Designing a minibinder for (S)-ureidoglycine aminohydrolase

The target is a bacterial (S)-ureidoglycine aminohydrolase, or possibly one domain of it. Its binding site consists mostly of β-strands and loops, offering backbone edges, hydrophobic patches and scattered charges. All structures and outcomes here come from computation rather than measurement.

Target sequence: MPTDHTHTLTALTTARVVVIDKPFLPLDSEPNPEFLIGREQYLPATPLNGDPDLLVRSLLPASLAFDFACNTMTYAPGAALSQVEVHYMEHGLLMLSGGGIYRLGDSWYPTTAGDFIWMAPYCPQWFGAIGKQPAKYLIYKDFNRHTL

Starting binder, 74 residues: MRRPATILFVFQDAETGAIVFPFLFGDVDFEFLPPRDPDDDGPYVYLYDLDPDGRARLRAVFRRDGSAFVLRRR

Computed backbone of the complex, before any changes:
């Protein structure tokens, strides 16, 4: 007989939930986005700019029908963004596991799992993972159509 | 009448770290979400803890702000 699937999603443990509730900005050339349910474990992990120590998983399809983006980012121990980044969209970020140092503007913040970070548009931002375990965060970007 | 919304739930199991994420579009109304400010329709980010019995406890609500901030959780 075929074996059962994993029971990890049915575990009777506590959970953490992030809810992103956003007014929809339609794009005339695109259909409305469709309902979906996804599991992160089935998403491809893509190196950020070719760096295998910085793995990105995109929770939402890349289609322009979706007006915002949400990703997980996994940093190998000691890995860091190659440079300070500046983006025109806002970001909301939840540290999921591990930790490190987050630069926001001119300030440096030690961060650990459970910390939430919000970044205004154009806020200079940088992260370096610290510790012997990978660092992982969920990051929301309020705009997905920056190429338009 | 409410504008159409996009709502993404990201559930993370506290023990295993596994993530499941339902995405919804439309005129979606959830009783446990705080009422929106009529003059500010978002985006809003809510953090909840779920107990093993399925009860949800709101931990924080984040809305657009002019700067960056870090909220510490332990």
């Amino acid at each position: 007989m075929p074996t059962d699937h994993t029971h990890t999603l049915t575990a009777l443990t506590t959970a953490r939930v992030v809810v992103i509730d956003k007014p929809f900005l339609p794009l005339d050339s695109e259909p409305n986005p469709e309902f979906l349910i996804g599991r992160e474990q089935y998403l491809p992990a893509t190196p950020l700019n070719g760096d295998p120590d910085l793995l990105v998983r995109s929770l939402l399809p890349a289609s322009l029908a979706f007006d915002f983006a949400c990703n997980t980012m996994t940093y190998a121990p000691g890995a860091a963004l190659s440079q300070v980044e500046v983006h025109y969209m806002e970001h909301g970020l939840l540290m999921l596991s591990g930790g490190g140092i987050y630069r926001l503007g001119d300030s440096w913040y030690p961060t650990t799992a459970g910390d939430f970070i919000w970044m205004a548009p154009y806020c200079p931002q940088w992260f370096g993972a610290i510790g012997k375990q990978p660092a992982k965060y969920l990051i929301y970007k309020d705009f997905n159509r920056h190429t338009l | 009448m409410r504008r159409p919304a996009t709502i993404l739930f990201v559930f993370q199991d506290a023990e295993t770290g596994a993530i499941v994420f339902p995405f919804l579009f439309g005129d979606v109304d959830f009783e446990f979400l705080p009422p929106r400010d009529p003059d500010d329709d978002g985006p809003y980010v809510y953090l909840y803890d779920l107990d093993p019995d399925g009860r949800a406890r709101l931990r924080a609500v984040f809305r657009r702000d002019g700067s960056a901030f870090v909220l510490r959780r332990r």

Each design makes swaps in the template, the best binder so far, and is compared with it. Swapped residues are always the binder's, and the residues they touch are the target's.

Tyr48 pairs its backbone with target Val17 and rests on Val19, Asp49 grazes Ala15, and Val70 lies against Tyr109 and Ile117. Does Tyr48→Pro + Asp49→Asn + Val70→Ala disrupt association with the target?

Prediction: Yes, association is disrupted. The pose shifts, positions 48 and 49 make no lasting contact, and Ala70 only brushes target Thr6 and His7. Proline lacks a backbone NH, so it probably interrupts the strand pairing.

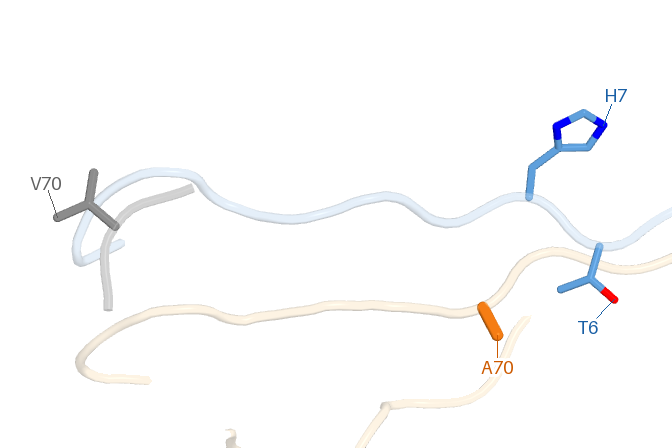
Val70→Ala near target Thr6 and His7, with the old side chain gray, the new one orange and target residues blue. The close-ups each come from a single predicted structure, whose polar contacts are dashed; some don't hold up in repeat predictions, and the text doesn't count them.

Asp13 hydrogen-bonds to target Thr13, Val20 skims Ile37 through Arg39, and Gly42 grazes Pro23. How does predicted affinity change with Asp13→Glu + Val20→Ala + Gly42→Asp?

Prediction: It holds steady, and the template stays. Glu13 keeps the hydrogen bond, Ala20 meets target Arg39, and Asp42 remains peripheral. The swaps seem to preserve what little these positions contribute.

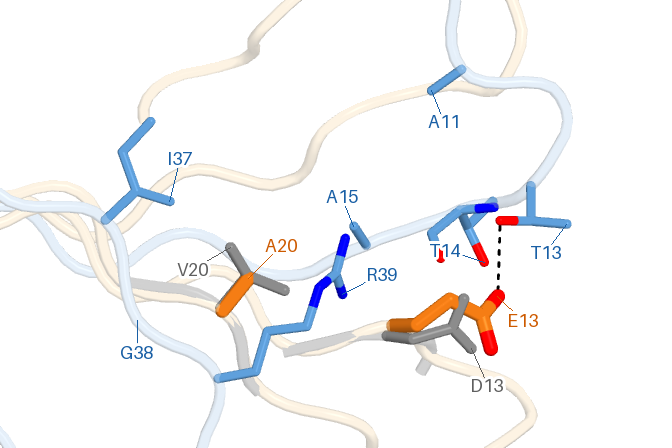
Asp13→Glu and Val20→Ala with target Thr13, Thr14, Ile37 and Arg39.

Pro4 pairs with the backbone of target Phe24, Asp13 bonds to Thr13, and Ala68 touches Leu104. Does Pro4→Ile + Asp13→Glu + Ala68→Gly improve binding?

Prediction: Yes, and this design becomes the template. Ile4 keeps the pairing and adds side-chain contact with target Phe24, Glu13 keeps its bond, and Gly68 gains a backbone bond to Ala120. Isoleucine's preference for strands and glycine's flexibility may both help.

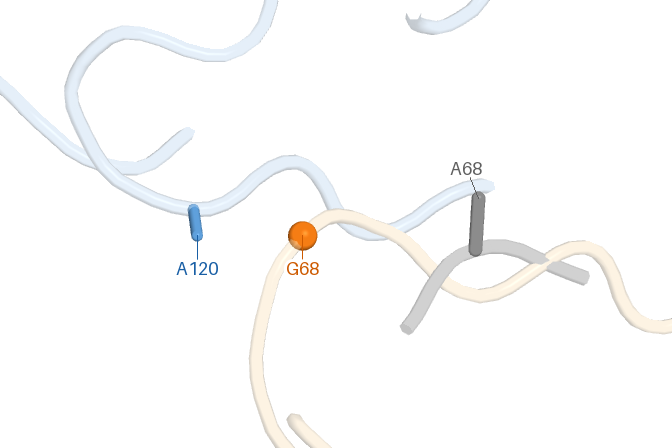
Ala68→Gly beside target Ala120.

Phe25 sits against target Phe24, Asn32 and Pro33, and Asp49 grazes Ala15. Arg73 bonds to the Pro110 backbone and forms a salt bridge with Asp115. Does Phe25→Tyr + Asp49→Val + Arg73→Tyr retain, exceed or fall short of the template's binding?

Prediction: It falls far short. Tyr25 adds a hydrogen bond to target Asn32, but Val49 and Tyr73 find no steady partner and the pose moves. Losing the salt bridge is a plausible cost.

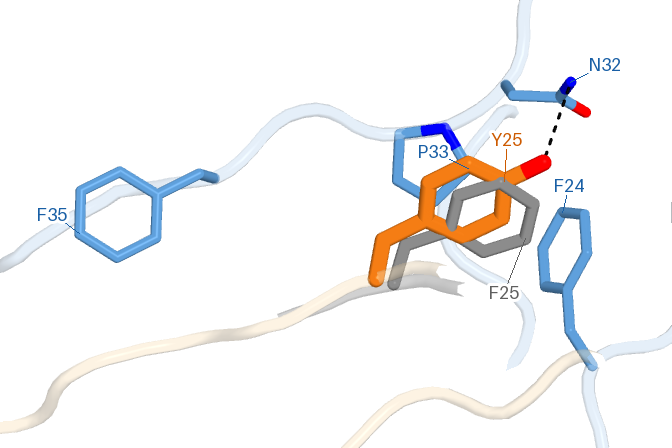
Phe25→Tyr among target Phe24, Asn32, Pro33 and Phe35.

Thr6 pairs with target Lys22, touches Phe24 and Phe68, and hydrogen-bonds to Asp67. Arg72 pairs with the Phe116 backbone. Does Thr6→Arg + Arg72→Val disrupt association?

Prediction: Yes, association weakens. Both pairings survive, and Arg6 adds a salt bridge to target Asp67 and bonds to the Pro23 and Ala65 backbones. These contacts do not explain the decline.

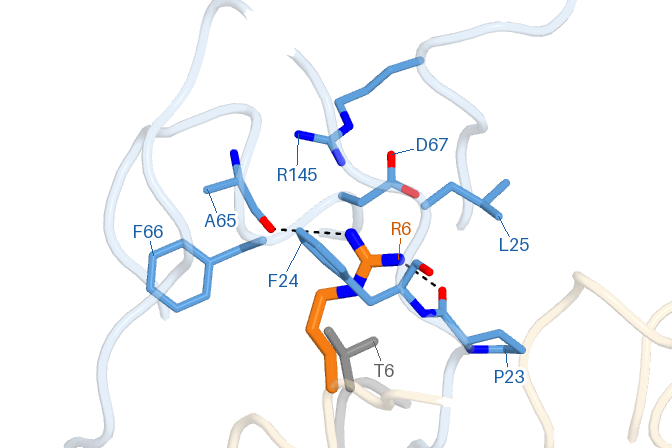
Thr6→Arg near target Pro23, Phe24, Ala65 and Asp67.

Thr6 bonds to target Asp67, Leu8 nestles among Leu60, Phe68 and Cys70, and Leu47 leans on Arg16. What happens to predicted affinity with Thr6→Arg + Leu8→Ala + Leu47→Val?

Prediction: It falls sharply. Arg6 again bridges to target Asp67 and Val47 still meets Arg16, but Ala8 keeps only its backbone pairing with Ile20. A methyl group is probably too small for the hydrophobic pocket that leucine fills.

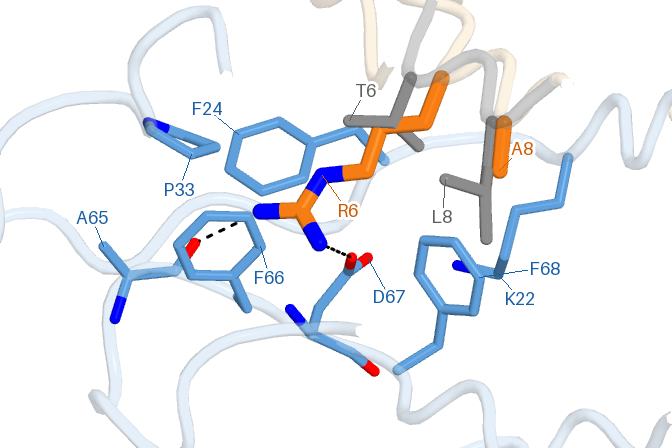
Thr6→Arg and Leu8→Ala with target Lys22, Phe24, Asp67 and Phe68.

Thr6 lies by target Phe24 and Asp67, while the loop residue Pro43 touches Lys22 and Tyr140. Does Thr6→Arg + Pro43→Ile improve binding?

Prediction: Yes, and both swaps enter the template. Ile43 keeps proline's partners and also reaches target Ile20, Phe68 and Asp142, likely burying more hydrophobic surface. Arg6 bridges to Asp67 and bonds to the Ala65 backbone, despite the like charge of nearby Arg145. Neither swap is tested alone, so the credit cannot be divided.

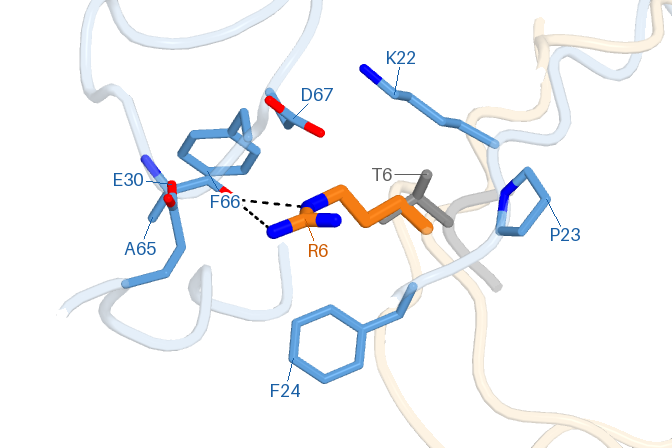
Thr6→Arg beside target Lys22, Phe24, Ala65 and Asp67.

Tyr48, Val70 and Arg72 pair with the backbones of target Val17, Trp118 and Phe116, respectively. Tyr48 also covers Val19, and Val70 leans on Trp118. Does Tyr48→Phe + Val70→Gly + Arg72→Val retain, exceed or fall short of the template's binding?

Prediction: It falls short. All the pairings persist and Phe48 still covers target Val19, but Gly70 has no side chain to lay against Trp118. Glycine may also loosen the strand, and replacing Arg72 could carry a cost that the contacts do not show.

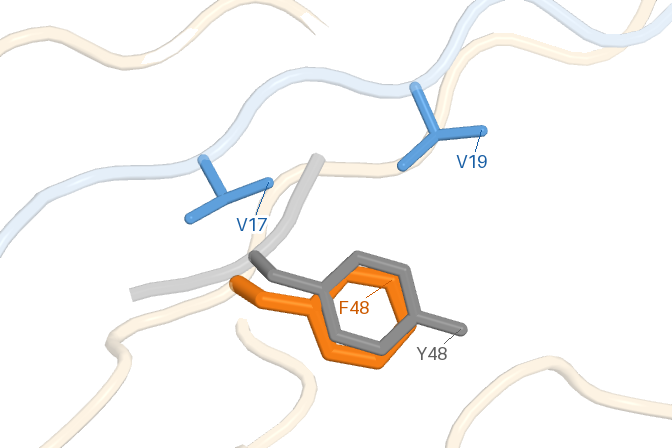
Tyr48→Phe with target Val17 and Val19.

Leu47 touches target Arg16, Tyr48 covers Val19, and the terminal Arg74 contacts Ala113, Gly114 and Asp115. Does Leu47→Met + Tyr48→Arg + Arg74→Gln disrupt association?

Prediction: Yes, severely. Met47 extends to target Leu94, but Arg48 leaves Val19 and Gln74 loses its hold. A charged chain is probably a poor substitute for a ring over valine, and the freed tail may add to the loss.

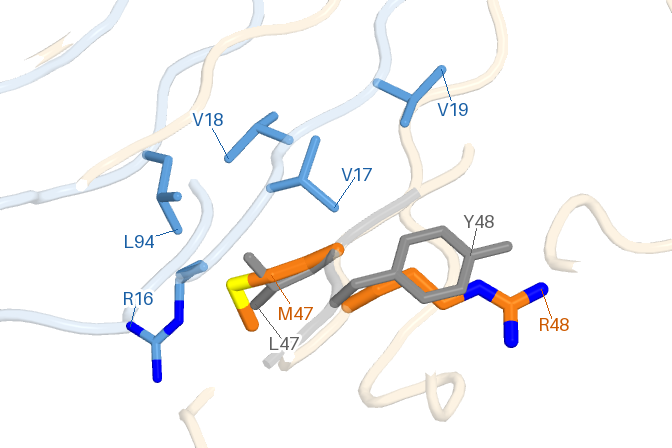
Leu47→Met and Tyr48→Arg with target Arg16, Val17, Val19 and Leu94.

Ala14 pairs with target Thr14, Gly68 bonds to the Ala120 backbone, and Arg73 holds Pro110 and Asp115. How does predicted affinity respond to Ala14→Met + Gly68→Val + Arg73→Phe?

Prediction: It falls. Met14 spreads onto target Ala15 and Arg16, but Val68 loses the backbone bond and Phe73 the salt bridge. Branched valine may not adopt the turn that glycine allows, and phenylalanine has no charge to offer aspartate.

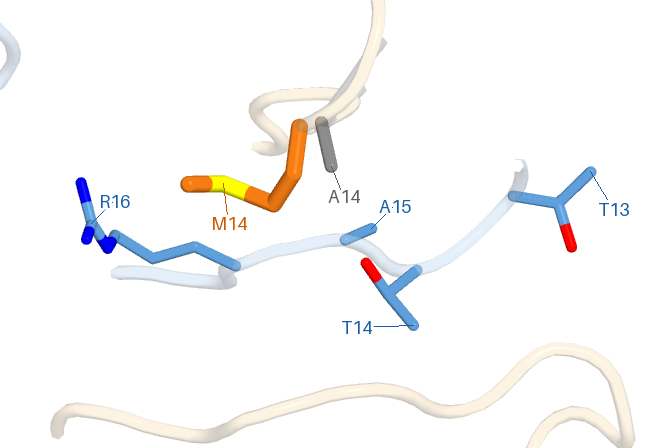
Ala14→Met along target Thr13, Thr14, Ala15 and Arg16.

Gln12 hydrogen-bonds to target Arg16 and touches Leu96, Tyr46 lies over Val19 and Asp21, and Phe62 meets Phe116. Does Gln12→Glu + Tyr46→His + Phe62→Leu improve binding?

Prediction: No, it makes binding much worse. No reliable pose emerges, so there are no new contacts to explain it. Giving up two large rings or placing a charge beside target Leu96 could be responsible.

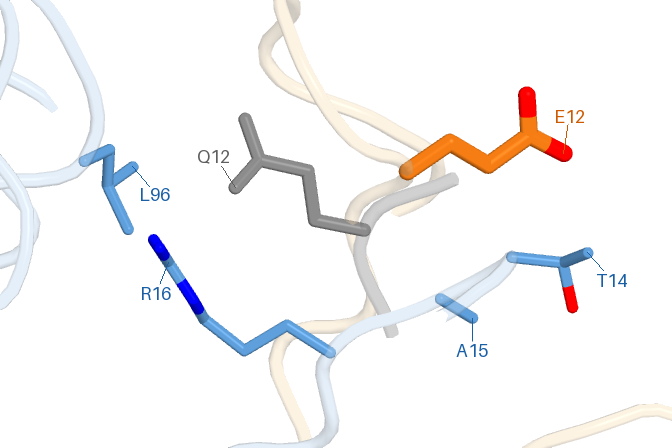
Gln12→Glu laid onto the template's pose, near target Arg16 and Leu96.

Phe25 rests on target Phe24, Asn32 and Pro33, while Asp51 just reaches Thr14. Does Phe25→Pro + Asp51→Tyr retain, exceed or fall short of the template's binding?

Prediction: It falls well short. Tyr51 settles on target Thr14, but Pro25 trades phenylalanine's partners for Glu34 and Phe35. Proline likely leaves the aromatic patch uncovered and may distort the binder's second strand.

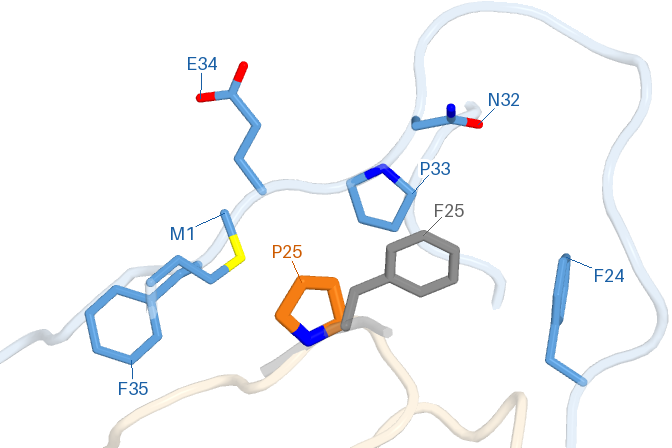
Phe25→Pro with target Phe24, Asn32, Pro33, Glu34 and Phe35.

Leu8 fills the pocket of target Ile20, Leu60, Phe68 and Cys70. Phe21 pairs with Gly38 and sits among Leu36, Arg39, Leu43 and Leu59. Does Leu8→Phe + Phe21→Leu disrupt association?

Prediction: Yes, badly. The binder's first strand slips out of register, Phe8 ends up against target Leu9, Val17 and Val19, and Leu21 only skims Leu36. Phenylalanine may be too bulky for the first pocket and leucine too small for the second.

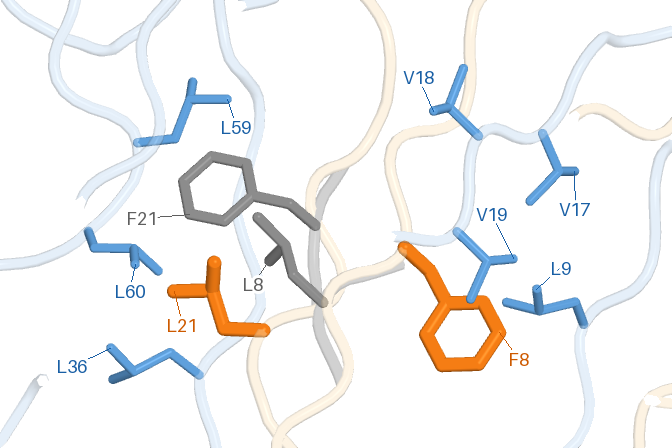
Leu8→Phe and Phe21→Leu with target Leu9, Val17, Val19 and Leu36.

Phe69 lies against target Leu104, Tyr109 and Cys123, and Arg72 pairs with Phe116. What does Phe69→Met + Arg72→Ser do to predicted affinity?

Prediction: It drops. Met69 merely brushes target Trp118, and Ser72 loses the pairing and grazes Asp115. Without the ring to anchor it, the binder's last strand seems to sit more loosely.

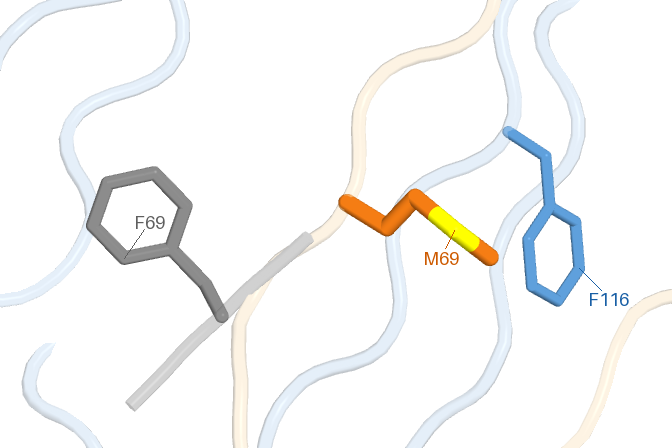
Phe69→Met with target Phe116.

Arg6 pairs with target Lys22 and bridges to Asp67, and Ala14 pairs with Thr14. Does Arg6→Leu + Ala14→His improve binding?

Prediction: No, it makes binding worse. The first strand slides, so that Leu6 takes over Leu8's pairing with target Ile20 and meets Leu59, Leu60 and Cys70, while His14 loses contact. A second leucine may compete for the pocket, whereas polar threonine or arginine would not.

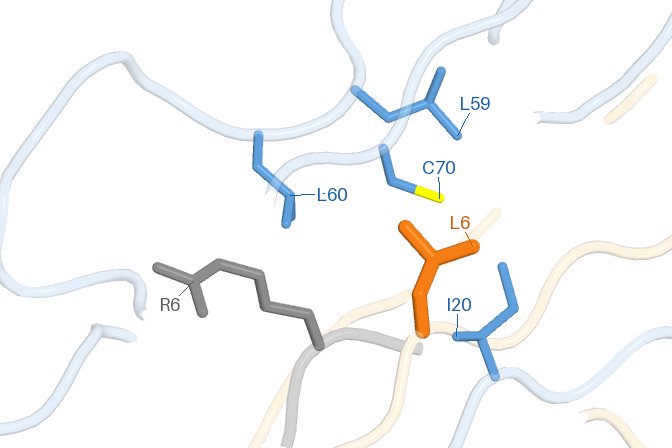
Arg6→Leu among target Ile20, Leu59, Leu60 and Cys70.

Phe21 is enclosed by target Leu36, Arg39, Leu43 and Leu59, and Arg74 holds the stretch from Ala113 to Asp115. Does Phe21→Leu + Arg74→Lys retain, exceed or fall short of the template's binding?

Prediction: It falls far short, with no trustworthy pose to inspect. Lysine preserves the charge, and both designs with Leu21 fare very poorly, so the missing ring is the likelier cause.

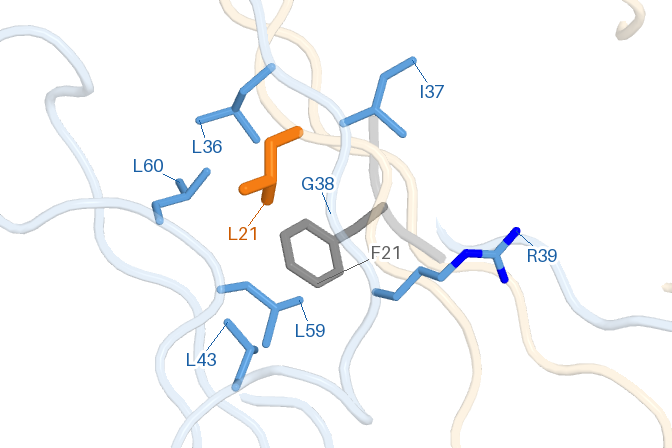
Phe21→Leu laid onto the template's pose, with target Leu36, Arg39, Leu43 and Leu59.

Phe23 contacts target Pro33, Leu36, Leu60, Phe66 and Phe68, while Arg36 and Arg73 bridge to Asp21 and Asp115, respectively. Does Phe23→Ile + Arg36→Phe + Arg73→Gln disrupt association?

Prediction: Yes, strongly. Ile23 reaches only the target's two leucines, both of those salt bridges vanish, and the first strand changes register. Lost aromatic packing and lost charge pairing probably both contribute.

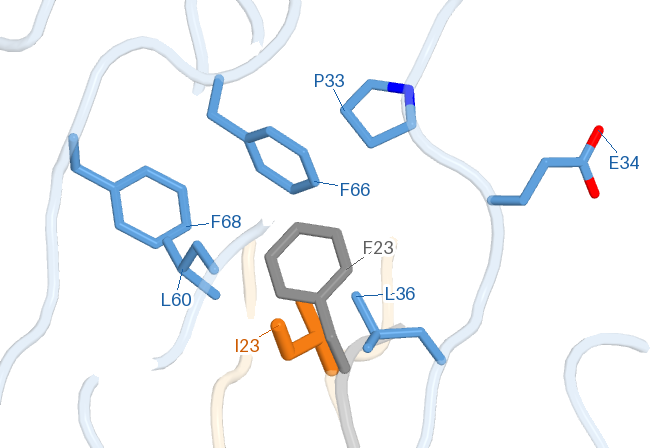
Phe23→Ile among target Pro33, Leu36, Leu60, Phe66 and Phe68.

The best design overall carries Pro4→Ile + Thr6→Arg + Asp13→Glu + Pro43→Ile + Ala68→Gly. It is predicted to bind better than the starting binder, with a confidently modelled interface.

Final sequence: MRRIARILFVFQEAETGAIVFPFLFGDVDFEFLPPRDPDDDGIYVYLYDLDPDGRARLRAVFRRDGSGFVLRRR

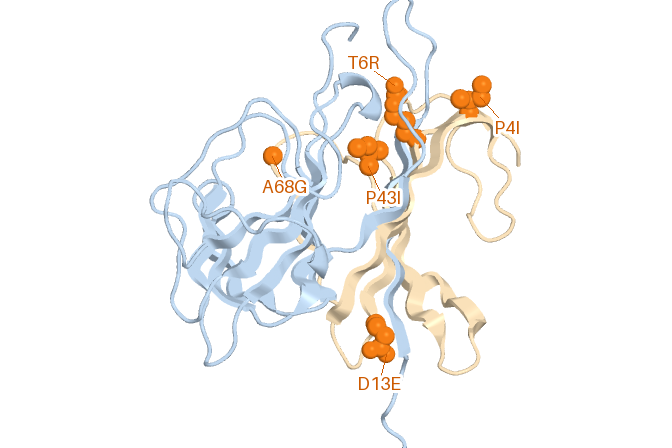
The final complex, with the target pale blue, the binder pale orange and side chains that differ from the start as orange spheres.

What does this target want from a binder? Because swaps come in groups, each preference is an inference. The predictions favor binder strands that pair along target residues 14–24, 36–40 and 116–120 and carry well-fitted hydrophobic side chains. In the binder, that means leucine at 8, phenylalanine at 21 and 23 for the leucine-lined pockets, and aromatic rings at 25, 48 and 69 for target Phe24, Val19 and Tyr109. Isoleucine at 4 and 43 adds packing, and glycine at 68 permits a backbone bond.

Around this core, the predictions favor binder arginines at 6, 36 and 73, facing target Asp67, Asp21 and Asp115, and keeping Arg72 and Arg74, though the reason for Arg72 is unclear. They disfavor proline at 25 or 48, smaller side chains at the aromatic anchors, a smaller or bulkier residue at 8, and a leucine at 6 that could pull the first strand out of register.